# Antibody substitutions against Bacillus subtilis YolD

A phenylalanine on a surface loop was the landmark of this site on YolD, an uncharacterized SPbeta prophage protein from Bacillus subtilis. It bordered a hydrophobic patch beside a helix lined with acidic side chains. All structures and binding effects described here were computed, not measured.

Target sequence: MLRDRGTIKWTSMMLPEHLTQLKQDLIDVSKIEKPSLDDQQIEEMDILVSEALEFNKELQFKLFHNGFVENVTGRVHYINFEQQKLHVKDQNDNTVYINMNNIIGVTYND

Starting antibody Fv, numbered sequentially along each chain: VH: QVQLVQSGAEVKKPGASVKVSCKGSGYSFLLHLIHWVRQAPGQRLEWIGEIDPYEGRTKYNQKFKGRVTLTVDISASTAYMELSSLRSEDTAVYYCARRLFLGSRDRIDIWGQGTLVTVSS VL: DVVMTQSPLSLPVTPGEPASISCRSSQSLLDSDGNNLLNWYLQKPGQSPQLLIYGGSNRASGVPDRFSGSGSGTDFTLKISRVEAEDVGVYYCMQILQTPYTFGQGTKVEIK

In silico complex, binder last:
């Protein structure tokens, strides 16, 4: 261990398992609670998905999982009601599977 | 305003058929499943089946399989339940109800006003 | 079929007092994600059913906070912390885990 005037001294005083726990604690503090959606917001999203299906429009989905928000952009080409998943084709024609329960926002991608 | 409006009461003879309509308004009809449930006088609610307007897929209570047909007319935002070979024990109030597409998938939240079907000789 | 059993079947109550309704299923109502697929409905006299509680414990939109659901797996309870005159009617639990979806017998709540 070097006593110096920088961050190396701080790092070299910590055990590896303490660093792993500190990283996990920082991740946990950064998590947010799932946004609450009212019925009107849900109906607006449902109408927008229905329009996009009819007119083959590209959507931006705002997803919540594991305490974080992510965006996925693409066109819905199939709805699997049994699995509760949307099959979305992105700009590279790759299929992304979106769990309907994770959707917290939908907008057109103009 | 989200609502389901059903067709009016019907009186039928045994052996006839009945077709009950259920028109949805104020929401995206294509994406919400429609359930059919009945309630005979003094009895508990009884699930008949469901239809997915998106692909027309149906599930039926085995008790009614072969006598019930569920259909949709997407352009009219209307679901139909046809029950054939009516018996006196089919006398009941018939309800349609929607299941939410997004949000909580277990929410069967909006019900029609009910349609009384009376089967008598 | 999943059998749903409610208790009591008749529940006369004094206005302002609490009420409690039990629902038991013949098998667990937990899905693979750990969600309880059980709803509670109130059918007021002459009306269609209205959703009160979904997922065992979540109040539907517009439902007063005097209504609460609890329980998991096979045993569920609906509680009304302070019964009001507008709460009279028949309460049903419904399982939505597997077809055919099934309802309890109903619990008739009335003012005594």
């Amino acid at each position: 261990m070097l006593r110096d005037r920088g961050t190396i001294k701080w790092t070299s005083m910590m055990l590896p398992e303490h660093l792993t726990q500190l990283k996990q604690d920082l991740i946990d503090v950064s998590k947010i609670e799932k946004p609450s959606l009212d019925d009107q917001q849900i109906e607006e999203m449902d109408i927008l998905v229905s329009e996009a299906l009819e007119f083959n429009k590209e959507l931006q989905f705002k997803l919540f999982h594991n305490g974080f928000v992510e965006n996925v952009t693409g066109r819905v080409h199939y709805i699997n009601f049994e699995q509760q998943k949307l099959h979305v084709k992105d700009q590279n024609d790759n299929t992304v599977y979106i769990n309907m329960n994770n959707i917290i926002g939908v907008t057109y991608n103009d | 305003q989200v609502q389901l409006v059903q067709s009016g009461a019907e009186v039928k003879k045994p052996g006839a058929s009945v077709k009950v309509s259920c028109k949805g308004s104020g929401y995206s009809f294509l994406l919400h499943l429609i359930h059919w449930v009945r309630q005979a006088p003094g009895q508990r609610l009884e699930w008949i089946g469901e239809i997915d307007p998106y692909e027309g897929r149906t599930k039926y209570n085995q008790k009614f399989k072969g006598r019930v047909t569920l259909t949709v007319d997407i352009s009219a935002s209307t679901a139909y339940m046809e029950l054939s070979s009516l018996r006196s024990e089919d006398t009941a109030v018939y309800y349609c109800a929607r299941r939410l597409f997004l949000g909580s998938r277990d929410r069967i939240d909006i019900w029609g006003q009910g349609t009384l079907v009376t089967v008598s000789s | 079929d999943v059998v749903m059993t409610q208790s009591p079947l008749s529940l006369p109550v004094t206005p302002g007092e609490p009420a409690s309704i039990s629902c038991r299923s013949s098998q667990s109502l937990l899905d693979s994600d750990g969600n309880n697929l059980l709803n509670w409905y109130l059918q007021k006299p002459g009306q269609s059913p209205q959703l009160l509680i979904y997922g065992g414990s979540n109040r539907a939109s517009g439902v007063p906070d005097r209504f609460s659901g609890s329980g998991s797996g096979t045993d569920f309870t609906l509680k009304i912390s302070r019964v009001e005159a507008e709460d009279v009617g028949v309460y049903y639990c419904m399982q939505i885990l597997q077809t055919p979806y099934t309802f309890g017998q109903g619990t008739k709540v009335e003012i005594k």

In the starting model, heavy-chain Leu33, Asp52, Tyr54 and Phe101 surrounded that phenylalanine, target Phe81. Heavy-chain Arg98 and Arg107 formed salt bridges with target Glu43 and Asp39, respectively.

## 1. Heavy-chain His32Asn and Phe101Gln

In CDR-H1, His32 packed against and hydrogen-bonded to target Asp46. In CDR-H3, Phe101 touched target Asp46, Val49, Ile79, Phe81, Leu86 and Met100. Predicted binding was far stronger with both replaced, and this variant became the working design.

Asn32 kept the hydrogen bond, while Gln101 packed only against target Phe81 and Met100. Heavy-chain Leu31, Tyr54 and Leu102 gained contacts, so the smaller side chains may have let their neighbours settle closer.

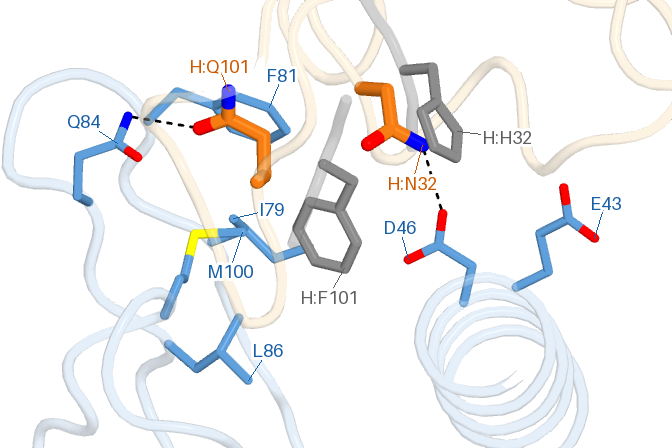
Heavy-chain Phe101Gln and His32Asn, old side chains gray and new ones orange, with target residues including Asp46, Phe81 and Met100 in blue. Dashes in these pictures mark polar contacts in a single prediction; the text counts only contacts that most of the models share.

## 2. Heavy-chain Gly26Tyr and Gly103Ile

Gly26 in CDR-H1 grazed target Glu43, and the backbone of Gly103 in CDR-H3 hydrogen-bonded to target Lys34 and Met100. The pair was expected to hurt badly.

The antibody shifted, with Ile103 trading those bonds for one to target Asp46 and packing against target Ile42, Met45 and Ile103. Tyr26 found no stable partner. Added bulk at either position may have disrupted the fit.

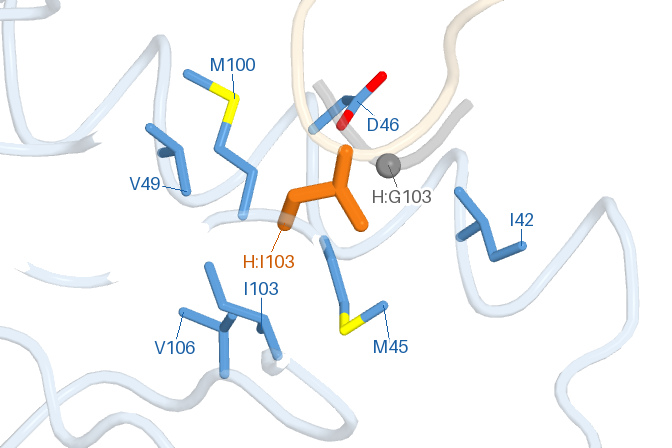
Heavy-chain Gly103Ile near target Ile42, Met45 and Asp46, with the old binder overlaid on the new pose.

## 3. Heavy-chain Leu100Lys

Leu100 in CDR-H3 rested against target Ile42. With lysine there, predicted binding was weaker.

Lys100 formed salt bridges with target Glu43 and Asp46 but gave up Ile42, and neighbouring loop residues lost contacts with target Met45 and Lys34. In this setting, the charge pairs apparently did not repay those losses.

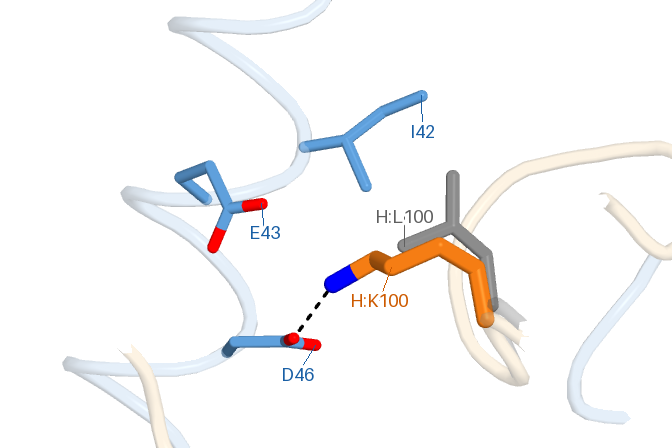
Heavy-chain Leu100Lys with target Ile42, Glu43 and Asp46.

## 4. Heavy-chain Leu31Met, Arg57Lys, Gln101Leu and Arg105Gly

Leu31 in CDR-H1 lay on target Asp46, Val49 and Ser50, and Arg57 in CDR-H2 brushed target Tyr78. Gln101 touched target Phe81 and Met100, while Arg105 in CDR-H3 hydrogen-bonded to target Gln84 and Asn101. Together, the substitutions weakened predicted binding.

Leu101 added contacts with target Gln84 and Asn101, but Met31 lost target Ser50 and Gly105 lost Gln84. Heavy-chain Leu102 also lost helix contacts, perhaps because glycine loosened the loop.

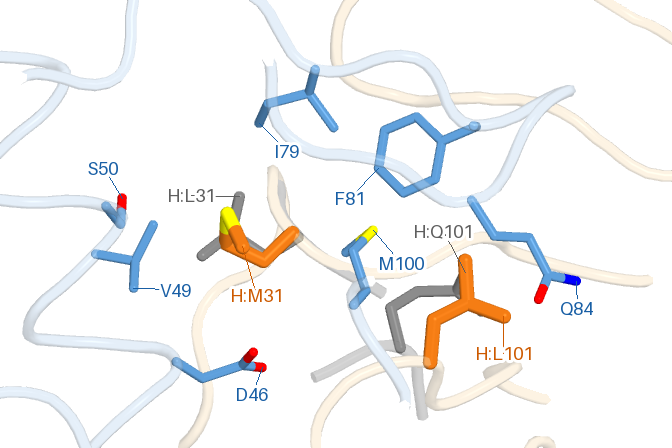
Heavy-chain Leu31Met and Gln101Leu with target Asp46, Val49, Phe81 and Met100.

## 5. Heavy-chain Gln101Pro, Gly103Ala and Arg105Gly

Between them, the original CDR-H3 residues touched target Lys34, Phe81, Gln84, Met100 and Asn101. Predicted binding was far weaker after the change.

The antibody could not be placed reliably, leaving its contacts unknown. Proline restricts the backbone and removes an amide hydrogen, whereas glycine adds freedom, so the loop may have lost its shape.

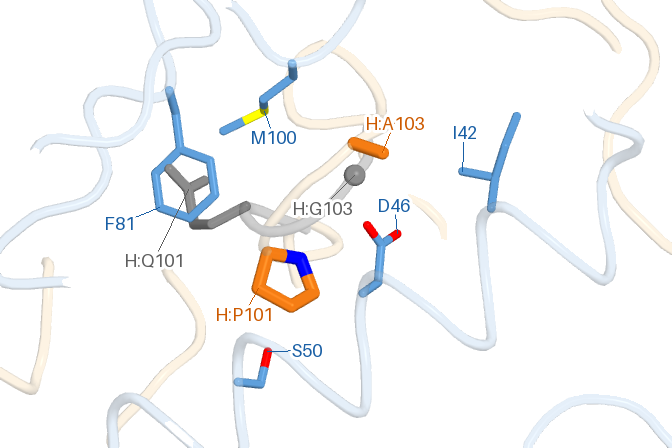
Heavy-chain Gly103Ala and Gln101Pro near target Ile42, Phe81 and Met100, with the old binder overlaid on the new pose.

## 6. Heavy-chain Ser28Ala, Leu31Met and Gly103Ala; light-chain Asp33Asn

Ser28 in CDR-H1 touched target Asp46 and hydrogen-bonded to Ser50, on the helix where Leu31 also packed. Gly103 made backbone bonds to target Lys34 and Met100, and Asp33 in CDR-L1 had no lasting contact. This combination was expected to help slightly and became the working design.

Ala28 reached target Ile47, Met31 added target Ile79 and Phe81, and Ala103 met target Ile42. Light-chain Asn33 only skimmed target Asn101. The added nonpolar packing plausibly just outweighed the lost hydrogen bonds and other contacts.

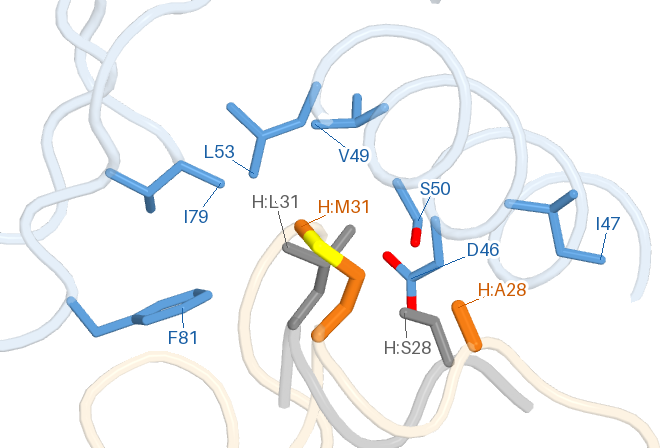
Heavy-chain Leu31Met and Ser28Ala with target Asp46, Ile47, Ile79 and Phe81.

## 7. Heavy-chain Ala28Ser, Arg57Lys and Arg105Gly

Ala28 sat against target Asp46 and Ile47, Arg57 now paired with target Glu82, and Arg105 leaned on target Gln84. Replacing all three was expected to hurt greatly.

No dependable pose emerged to explain why. A more flexible CDR-H3 was one possibility.

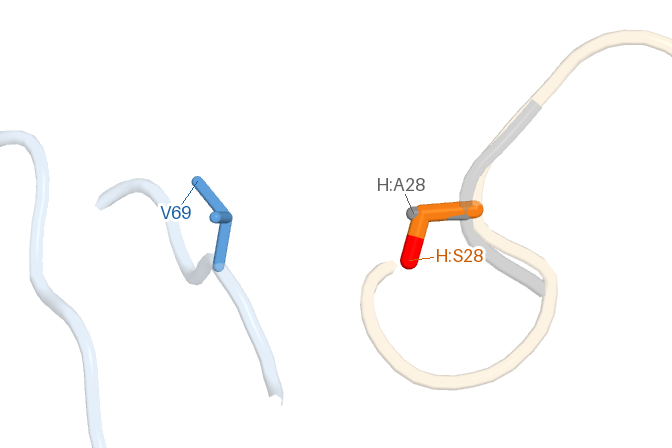
Heavy-chain Ala28Ser and target Val69, with the old binder overlaid on the new pose.

## 8. Heavy-chain Leu30Ile, Leu100Lys and Arg105Pro

Leu30 in CDR-H1 lightly touched target Ser50 and Leu53, Leu100 now only grazed target Ile42, and Arg105 lay against target Gln84. Predicted binding was stronger, and all three substitutions were carried forward.

Lys100 bridged to target Glu43 and Asp46 and, unlike in variant 3, also packed against Ile42. Ile30 stayed peripheral, and Pro105 had no stable contact. Lysine may have fitted better because there was little leucine packing left to lose, or because proline stiffened the loop.

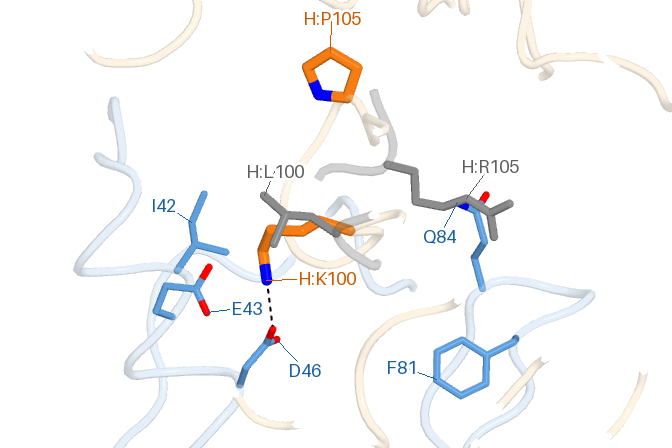
Heavy-chain Leu100Lys and Arg105Pro with target Ile42, Glu43, Asp46 and Gln84.

## 9. Heavy-chain Ile30Leu, Met31Leu, Asn32His and Ala103Gly

Ile30 sat at the interface rim, Met31 covered target Asp46, Val49 and Ile79, Asn32 bonded to Asp46, and Ala103 touched target Ile42 and Met100. Restoring the starting residues made predicted binding much weaker.

Leu31 exchanged target Ile79 for Ser50, Gly103 lost target Ile42, and His32 kept the Asp46 bond while adding packing there. Reduced hydrophobic contact and the bulkier histidine may both have contributed.

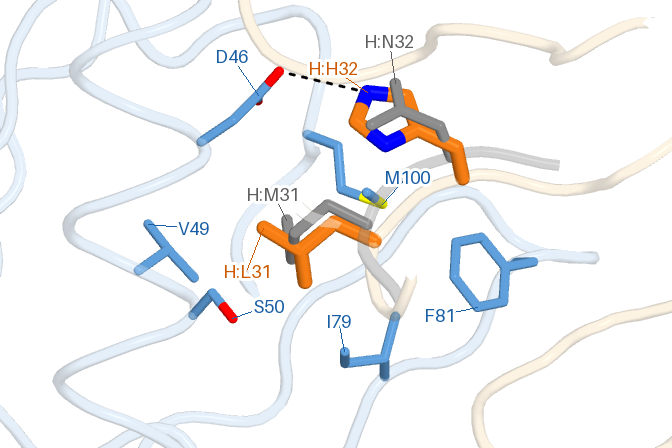
Heavy-chain Met31Leu and Asn32His with target Asp46, Val49, Ser50 and Ile79.

## 10. Heavy-chain Ile34Met and Thr58Ala

Neither Ile34 in CDR-H1 nor Thr58 in CDR-H2 consistently touched the target. The substitutions were expected to help, and both joined the working design.

The new residues also stayed off the target. Heavy-chain Tyr54 gained a hydrogen bond to the backbone of target His77, while CDR-H3 lost bonds to target Gln84 and Asn101. These contacts did not explain the gain, which may have come from altered loop support.

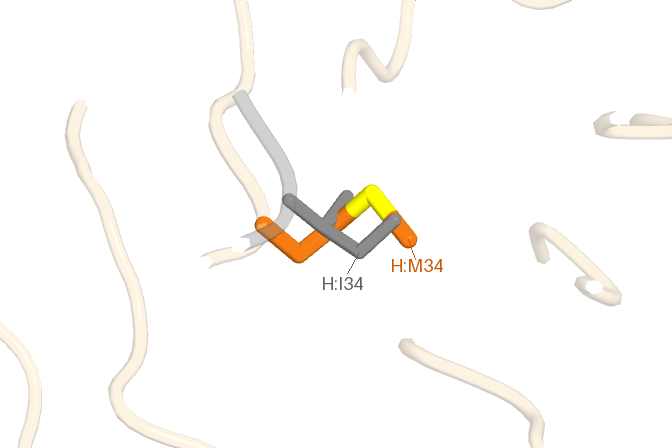
Heavy-chain Ile34Met, with no target residue near enough to draw.

## 11. Heavy-chain Asp106Leu

Asp106 in CDR-H3 hydrogen-bonded to target Gln84. Leucine left predicted binding essentially unchanged and was not adopted.

Leu106 made no lasting contact, while heavy-chain Leu102 exchanged target Met45 for Val49 and Leu86. The Gln84 bond seemed either dispensable or offset by this repacking.

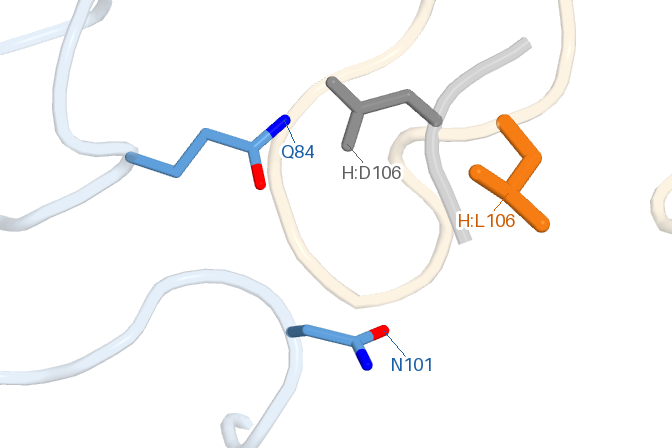
Heavy-chain Asp106Leu with target Gln84 and Asn101.

## 12. Heavy-chain Ala28Ser; light-chain Asn33Asp

Ala28 contacted target Asp46 and Ile47, and light-chain Asn33 brushed target Asn99. Predicted binding came out slightly weaker.

Ser28 traded Ile47 for a hydrogen bond to target Ser50, Asp33 remained marginal, and heavy-chain Lys100 lost its bridge to target Asp46. A hydroxyl must shed water to bond, so the new interaction may have returned too little.

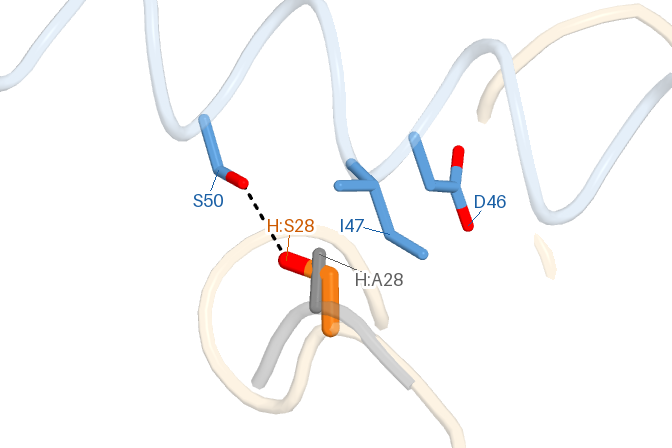
Heavy-chain Ala28Ser with target Asp46, Ile47 and Ser50.

## 13. Heavy-chain Ile30Leu, Met31Tyr, Glu55Ile and Gln101Tyr

Met31 packed against target Asp46, Val49 and Ile79, and Glu55 in CDR-H2 against target Tyr78. Ile30 and Gln101 made only glancing contacts around target Phe81. The set was expected to hurt severely.

The modelled placement was too uncertain to assign contacts. Two new aromatic rings may have overcrowded the hydrophobic patch.

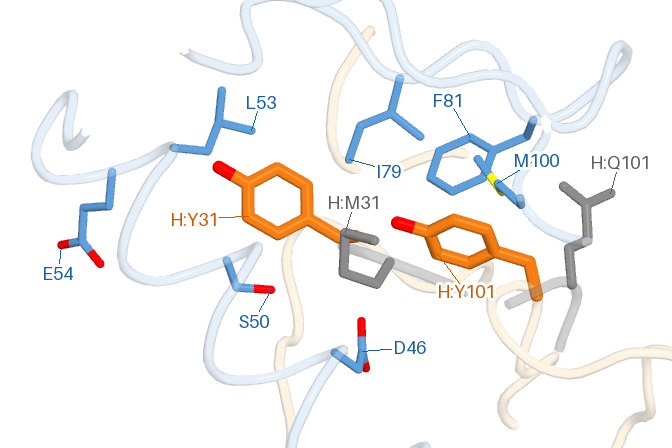
Heavy-chain Met31Tyr and Gln101Tyr near target Asp46, Ile79 and Phe81, with the old binder overlaid on the new pose.

## 14. Heavy-chain Ala28Asp

Ala28 lay against target Asp46 and Ile47 on the acidic helix. Aspartate weakened predicted binding.

Asp28 kept both contacts and hydrogen-bonded to target Ser50, but heavy-chain Lys100 lost its bridge to target Glu43. Bringing negative charge to an already negative surface was the likely cost.

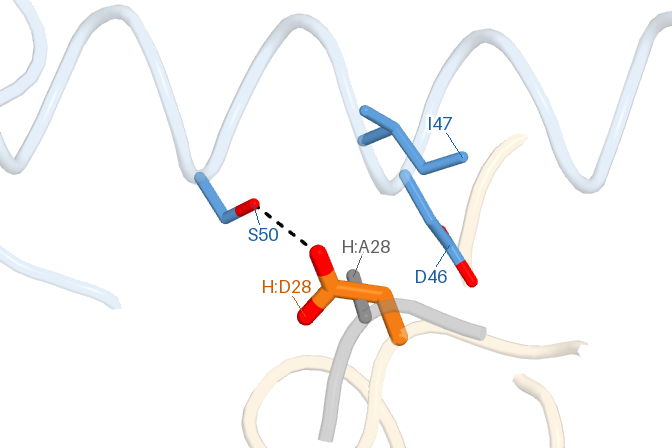
Heavy-chain Ala28Asp with target Asp46, Ile47 and Ser50.

## 15. Heavy-chain Met31Leu and Ala103Gly; light-chain Asn33Asp

Met31 touched target Asp46, Val49 and Ile79, Ala103 met target Ile42 and Met100, and light-chain Asn33 grazed target Asn99. These reversions were expected to hurt.

Leu31 kept those contacts and added target Ser50, and Asp33 hydrogen-bonded to Asn99. However, Gly103 lost target Ile42 and heavy-chain Ala28 lost target Ile47, suggesting that these small nonpolar contacts mattered more.

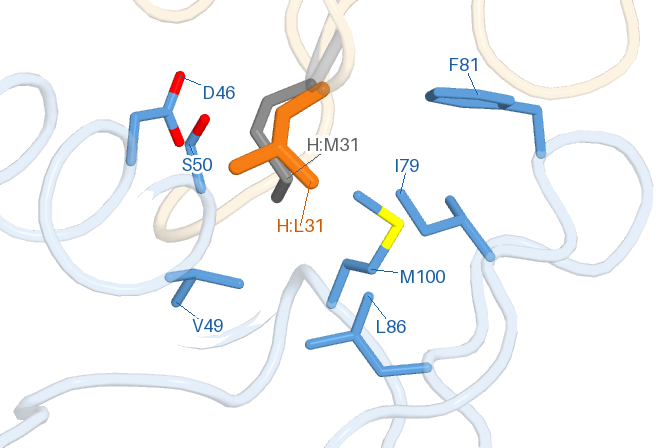
Heavy-chain Met31Leu with target Asp46, Val49, Ser50 and Ile79.

## 16. Heavy-chain Tyr54Trp

Tyr54 in CDR-H2 packed against target Leu53, Tyr78 and Ile79 and hydrogen-bonded to the backbone of target His77. With tryptophan, predicted binding was slightly stronger, and the substitution was kept.

Trp54 retained the packing without the bond, and heavy-chain Pro53 gained contact with target Phe81. The broader ring probably covered this surface a little better.

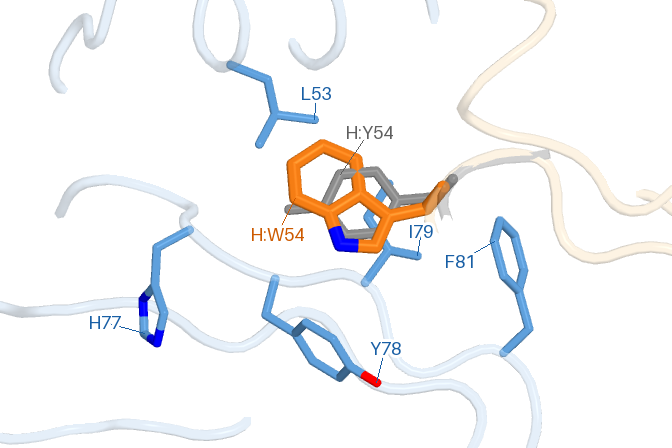
Heavy-chain Tyr54Trp with target Leu53, His77, Tyr78, Ile79 and Phe81.

## The resulting design and the site's preferences

Variant 16 was the best overall, with predicted binding far stronger than the starting antibody's and a confidently modelled interface. It carried heavy-chain Ser28Ala, Leu30Ile, Leu31Met, His32Asn, Ile34Met, Tyr54Trp, Thr58Ala, Leu100Lys, Phe101Gln, Gly103Ala and Arg105Pro, plus light-chain Asp33Asn.

Final sequence: VH: QVQLVQSGAEVKKPGASVKVSCKGSGYAFIMNLMHWVRQAPGQRLEWIGEIDPWEGRAKYNQKFKGRVTLTVDISASTAYMELSSLRSEDTAVYYCARRKQLASPDRIDIWGQGTLVTVSS VL: DVVMTQSPLSLPVTPGEPASISCRSSQSLLDSNGNNLLNWYLQKPGQSPQLLIYGGSNRASGVPDRFSGSGSGTDFTLKISRVEAEDVGVYYCMQILQTPYTFGQGTKVEIK

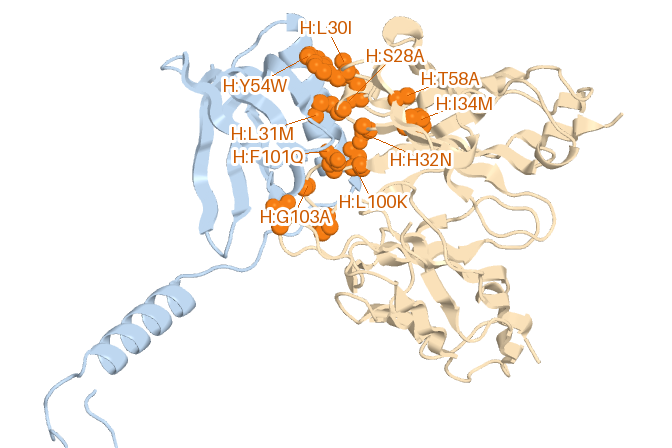
The final complex, target pale blue and binder pale orange, with side chains that differ from the start as orange spheres.

Along the target's acidic helix, the predictions favored heavy-chain Arg98 and Lys100 opposite Glu43, with Lys100 and a compact Asn32 engaging target Asp46. The lysine was conditional, appearing in an improvement only when it also packed against target Ile42. Heavy-chain alanines at 28 and 103 suited target Ile47 and Ile42, and a flexible Met31 lay over target Val49.

Around target Phe81 and Tyr78, the predictions favored a large aromatic at heavy-chain 54 and glutamine at 101, with the CDR-H3 backbone bonding to target Met100 and Asn101. Of the retained substitutions, only Tyr54Trp improved predicted binding as a single change, so the others were supported only in combination.

The predictions argued against negative charge at heavy-chain 28 and, less directly, against bulk at 26 or 103, aromatics at 31 or 101, proline at 101 and glycine at 105. Overall, they favored keeping close nonpolar packing and complementary charge on the helix over adding a hydrogen bond to target Ser50.